# Minibinder design against a type-2 ice-structuring protein-like target

The target is a type-2 ice-structuring protein-like sequence from Percomorphaceae.

Target sequence: MLSVSLLVCALLALSNAQSDDNISANETIIAPIGVEPIVKLAGTNCPLNWVLYQGRCFLFVPTQMHWAKAQENCLKQKGTLASIHNLDEYQFIQQLTTAEHLQTWVGGSDCQEEGLWFWIDSTHYDYNLWCPGQPDNSLDQCCLQINTGGGKCWDDVPCKSLNPSICVMPAN

Starting binder: SEKEDLKTFLKMLLRVLENGGEKNPESAANMIQNFYKMVQKVFPEDFGDIFDPEAQKKFLEAAEKFMEEIEKEQ

Co-folded model of the target and the binder:
Amino acid sequence: MLSVSLLVCALLALSNAQSDDNISANETIIAPIGVEPIVKLAGTNCPLNWVLYQGRCFLFVPTQMHWAKAQENCLKQKGTLASIHNLDEYQFIQQLTTAEHLQTWVGGSDCQEEGLWFWIDSTHYDYNLWCPGQPDNSLDQCCLQINTGGGKCWDDVPCKSLNPSICVMPAN
Amino acid sequence: SEKEDLKTFLKMLLRVLENGGEKNPESAANMIQNFYKMVQKVFPEDFGDIFDPEAQKKFLEAAEKFMEEIEKEQ
């Protein structure tokens, strides 16, 4: 019922992208998302199942895997494990990890040299949200997990742990 | 399956819309367009162009039926 109402409002917003002025007052909740952005996005796409965010496409993979298998899975889909570069982006990615914000693999690691964090997609490691006391010097914990604990923060965990994952690729 | 993919994507779309779709209007708009294409793949009747009012009606009927199926499975 409520979900159908959101879809109706979304479709009315899409109809307005063609310059039809006949939107009812009931679509005001989603009106900012319907008109101009849709027209601007005509040439910017993600594959089906992938979610567009600021020039990149994201995929949540619910299958639990260890980190290396999660990265291999992302590569098979022409992406990599995701990088995260600011709080707004992290919060958007969290919406993809279910309503519970499940503990999830992303593409960060310091397995090559402790304390030197890299994103597997080769972007600059310029943001973090470490849980209190993390990262620590625990042995064999060099893979980055998000949504840890009640704080839904970042933790370095054993790479053989089983988690769902987030893939990323550039948008077209 | 295509139905499972559609179910998963719908849940993500609704979370994005409910948690501030206005903060990410490009994401929301793209997700709505992709959801339309995914619904079209699940249902055998060709809806047509998303901007055609008759296509929108067929899409809404199919989407409502699908959401009812999801609620019964929960």

All structures and outcomes here are model predictions, and none has been checked by experiment.

## The faces of the binder helices

The first candidate makes the binder mutations M12F/L60F in the template, the best design so far. M12 rests on target V51 and L96, and L60 on target V8 and L11. Predicted binding is greatly reduced, and no reliable complex emerges. Either ring may be too bulky for its site.

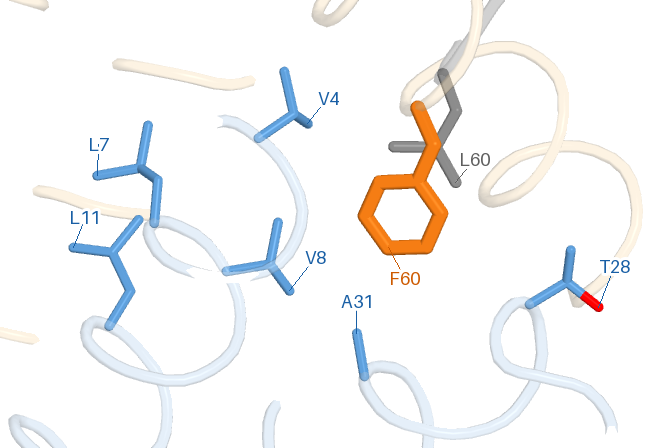
L60F near target V4, L7, V8 and L11, with the old side chain gray, the new one orange and target residues blue. Only one of the repeated predictions is pictured each time, with dashes for its possible hydrogen bonds; the text follows the consensus of the predictions, so the two can differ.

L14Y/F59L changes a leucine beside target S3 and a phenylalanine against target L11. The pair is computed to be strongly unfavorable and gives no dependable pose. Shrinking F59 could loosen the cover over target L11, though the tyrosine may also be responsible.

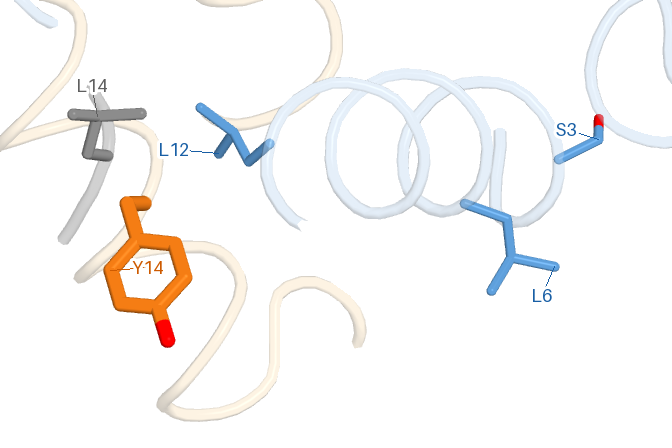
L14Y beside target S3, L6 and L12.

In N30M/M67I, the original N30 lies on target L52, and M67 on target S3 and V4. Predicted binding is reduced. M30 adds target N45, but I67 only grazes its partners, suggesting that a shorter, branched side chain lacks the reach needed there.

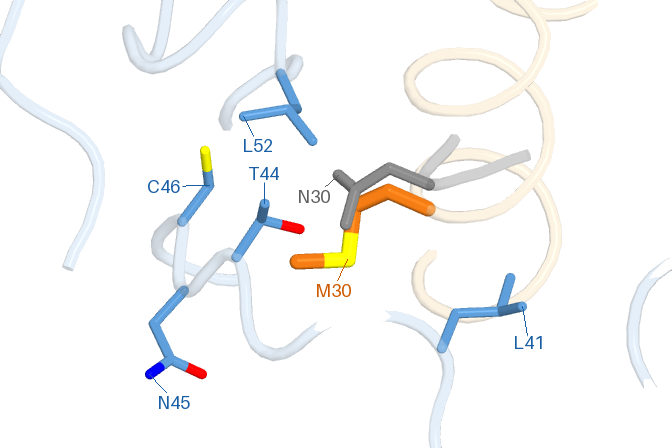
N30M with target N45, C46 and L52.

## The first binder loop and its surroundings

E26A/A28K alters helix 2, where E26 touches target L41 and A28 has no stable partner. Predicted binding is sharply reduced, and the binder cannot be placed with confidence. A lysine may be hard to fit into an alanine's space, but the cause is unresolved.

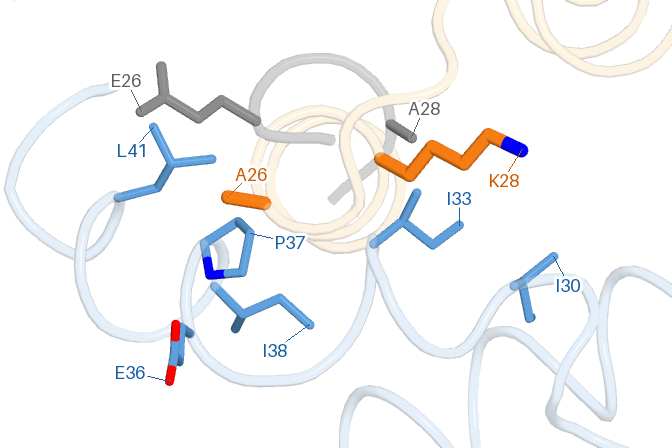
E26A/A28K laid onto the template's pose, near target I33, I38 and L41.

G21A/K58R involves a loop glycine that brushes target I33 and a lysine without lasting target contact. The changes are computed to be highly unfavorable, leaving no credible pose. Contacts do not explain this, although the loop might need a backbone shape that favors glycine.

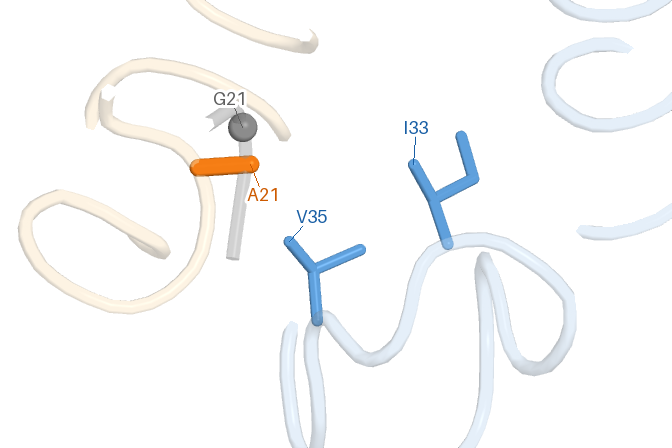
G21A near target I33 and V35.

N24Y/Q33W replaces N24, which sits against target Y53 and F92, and Q33, which skims target I38. Predicted binding is reduced. Y24 keeps both partners and W33 reaches target A42, but the pose shifts and helix 1 loses contacts with target L6, V51 and F92. The added bulk may displace the binder, so the starting design remains the template.

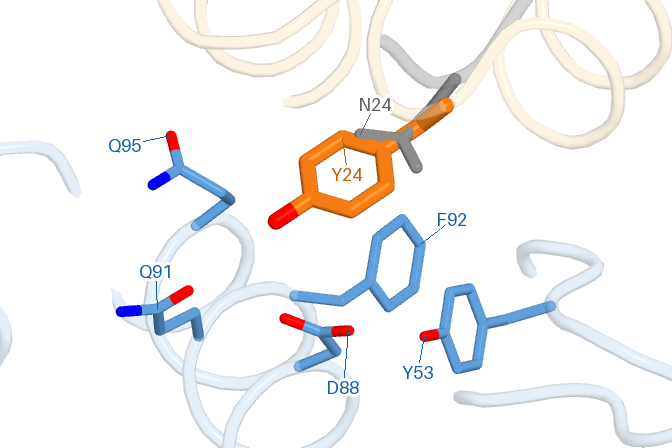
N24Y among target Y53, D88, Q91 and F92.

## The target helices around L11 and Q95

K11E/I32L pairs a position lacking steady target contact with I32, which lies against target A10 and L14. Predicted binding is improved, and this candidate becomes the template. L32 also reaches target L11, while binder L17 gains target A10 and binder K23 forms a salt bridge with target D88. Leucine's shape plausibly suits this hydrophobic patch, though an indirect effect of E11, still without a partner, is possible.

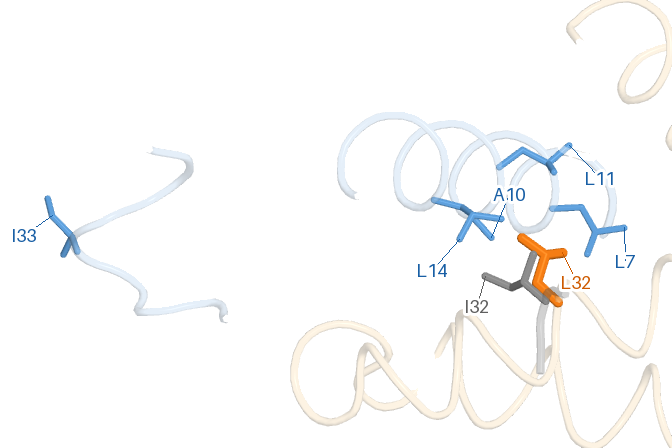
I32L against target A10, L11 and L14.

M12Q/N19W exchanges the methionine on target V51 and L96 and an asparagine that hardly reaches target Q95. Predicted binding is greatly improved, and both mutations are carried forward. Q12 stays against target L96 and hydrogen-bonds to its backbone, while W19 spreads over target Q91, F92 and Q95. A precise polar contact and a broad ring seem to outweigh the loss of the K23 salt bridge and of contacts from binder N24 and S27 to target F92.

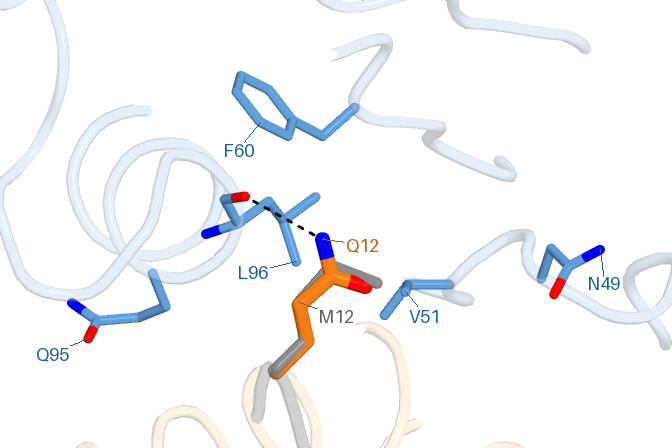
M12Q near target V51, Q95 and L96.

Next comes R15N/N24H. R15 hydrogen-bonds to the backbone of target Q95 and lies along target Q95, T98 and A99, while N24 touches target Y53. The pair is computed to be favorable and enters the template. N15 gives up T98 and A99 but keeps the backbone bond. H24 retains Y53 and hydrogen-bonds to target D88, and binder E71 gains a bond to the backbone of target L2. Compact polar side chains may supply what this site needs.

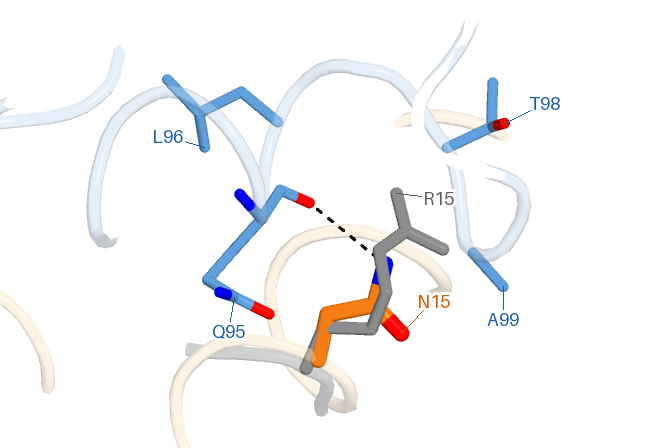
R15N beside target Q95, L96, T98 and A99.

W19H/L32V changes the tryptophan over target Q91, F92 and Q95 and the leucine on target A10, L11 and L14. Predicted binding is much reduced. H19 hydrogen-bonds to Q95 but no longer covers Q91 or F92, and V32 scarcely reaches its patch. One new bond probably cannot repay the packing lost at both sites.

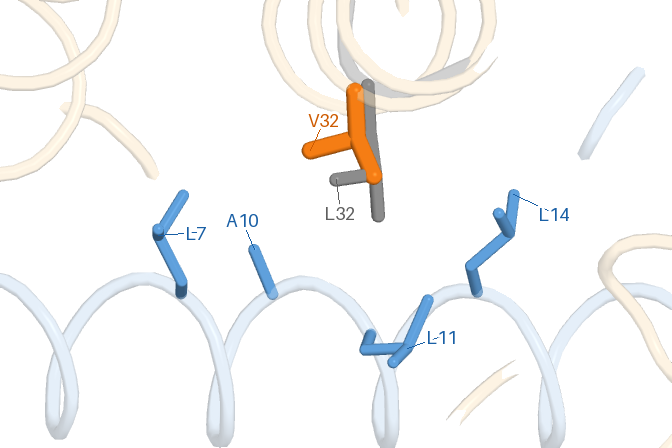
L32V facing target A10, L11 and L14.

In Q12M/F51S, Q12 starts out bonded to the backbone of target L96, and F51 covers target L14, S15 and Q18. This candidate is computed to be unfavorable. M12 recovers target V51 but cannot make the side-chain hydrogen bond, and S51 has no persistent contact. Either loss could account for the result.

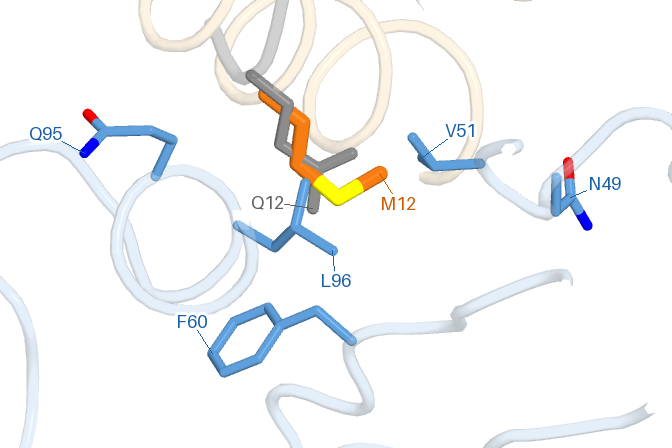
Q12M near target V51, Q95 and L96.

F9W/Q12K modifies F9, which leans on target N49, and the glutamine bonded to target L96. Predicted binding is greatly reduced, with no trustworthy complex to inspect. The larger ring may crowd the N49 loop, or lysine may be a poor substitute for a neutral amide.

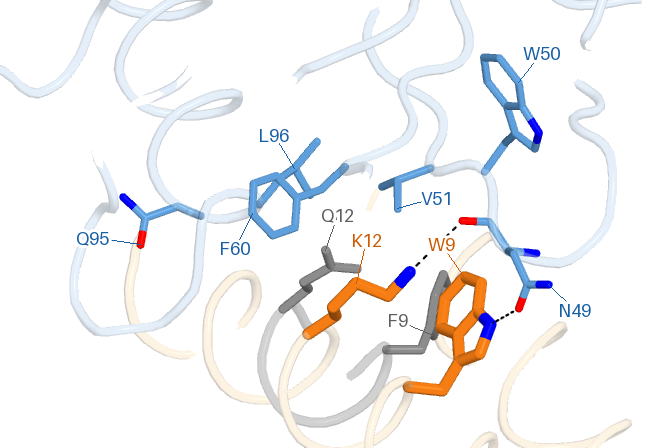
F9W/Q12K near target N49, W50, V51 and L96.

L17F/L32F replaces two leucines: L17 on target L6 and A10, and L32 on target A10, L11 and L14. Predicted binding is reduced. F17 makes no steady contact, F32 holds only L11, and binder Q56 loses its hydrogen bond to target S15. Rigid rings appear to fit this helix less well than leucines do.

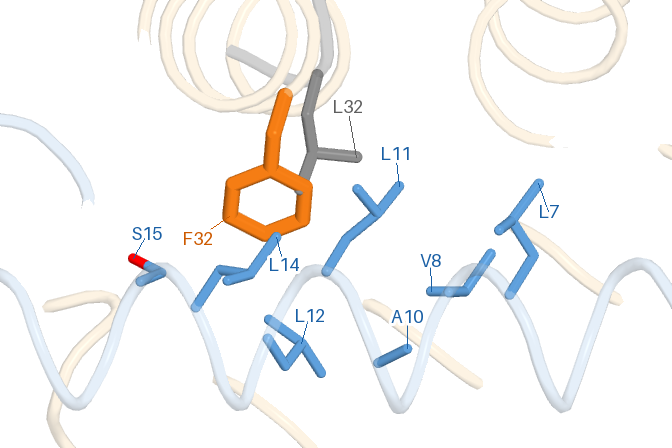
L32F beside target A10, L11, L14 and S15.

## The L48 loop and the target's N-terminus

N34D/F35W acts on N34, which rests on target L48, and F35, which lightly touches target L7. It is computed to be strongly unfavorable. D34 only grazes target C46, L48 and W50. W35 meets target L7, but binder L13 and L14 lose that residue and binder L17 loses target L6. Tryptophan may push helix 1 aside, and a negative charge may be unwelcome near the loop's backbone carbonyls.

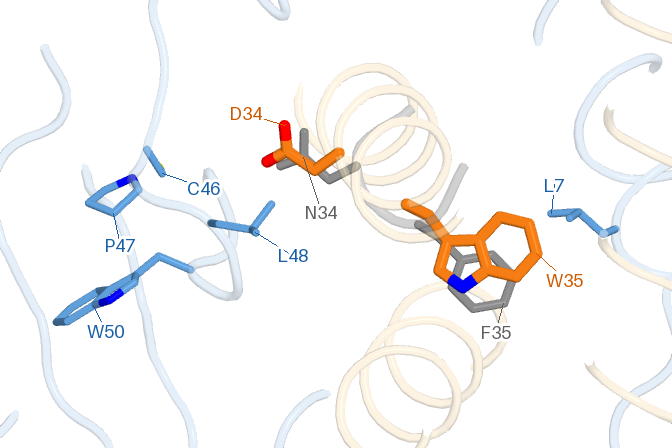
N34D/F35W with target L7, C46, L48 and W50.

Before the mutations E18I/I70L, E18 has marginal contact with target L6, and I70 sits on target L2. Predicted binding is reduced. I18 settles onto L6, but L70 lets go of L2, and binder L13, L14 and L17 lose the same contacts as in the previous candidate. The local gain seems too small to offset these losses.

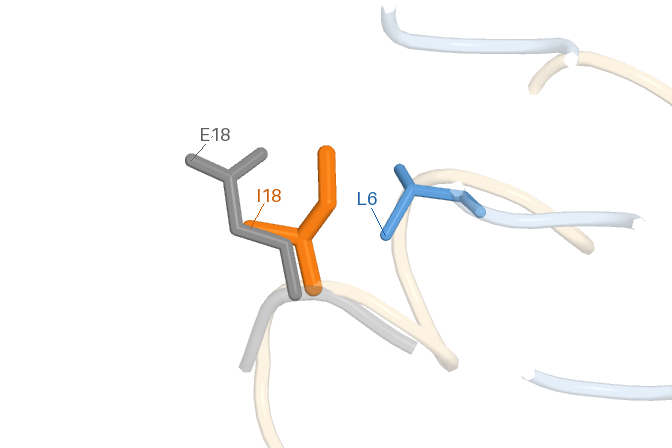
E18I next to target L6.

N30F/E71F changes N30, on target L52, and E71, which touches target M1 and L2 and hydrogen-bonds to the L2 backbone. The combination is computed to be unfavorable. F30 adds target N45 and C46, but F71 finds no stable partner, and binder M67 and I70 lose target L2. Release of the target's N-terminus is a plausible cause.

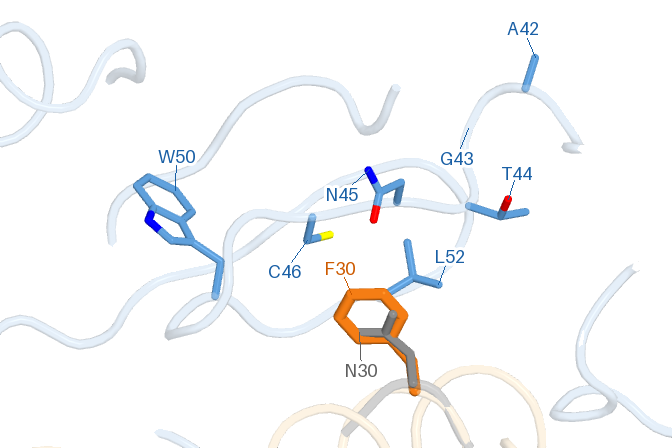
N30F with target N45, C46, W50 and L52.

E18Q/N34R revisits the glutamate at the edge of target L6 and the asparagine on target L48. Predicted binding is sharply reduced. Q18 just brushes target L2 and L6, while R34 trades L48 for hydrogen bonds to the backbone of target C46 and P47. Binder L13, V16 and W19 lose target L7, Q95 and Q91 respectively, so the new bonds may come at the expense of helix 1 packing.

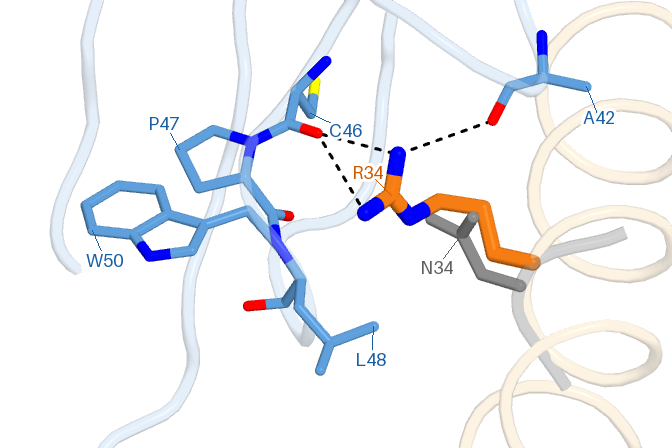
N34R beside target C46, P47, L48 and W50.

## What the target wants from a binder

The best design carries K11E/M12Q/R15N/N19W/N24H/I32L. Its modelled interface is confident, and predicted binding is greatly improved over the start.

Final binder: SEKEDLKTFLEQLLNVLEWGGEKHPESAANMLQNFYKMVQKVFPEDFGDIFDPEAQKKFLEAAEKFMEEIEKEQ

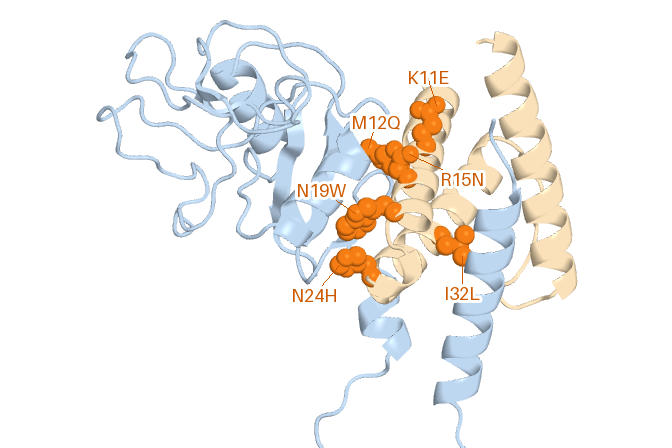
The final complex, with the target pale blue, the binder pale orange and side chains that differ from the start as orange spheres.

Mutations always came in pairs, so preferences at single positions are inferences. Along the target's N-terminal helix, the predictions favor closely fitted hydrophobic side chains: binder L13, L14, L17, L32, F51, F59, L60 and M67. At position 32, leucine reaches more of the patch than isoleucine, valine or phenylalanine. Binder I70 and E71 hold target L2, and binder Q56 bonds to target S15.

Around target Q91 to L96, the predictions favor a broad aromatic at binder position 19 and neutral amides at 12 and 15 that bond to the target backbone. Histidine at 24 links target Y53 and D88. On the L48 loop and L52 strand, the asparagines at binder positions 30 and 34 are best retained, since no candidate replacing them is computed to be favorable.

The predictions argue against shrinking the hydrophobic anchors, enlarging fitted side chains into bulkier rings, charging position 34, and gaining a local contact at the cost of packing elsewhere. They also advise caution at binder G21 and A28, where mutations accompany loss of a reliable pose despite little original contact with the target.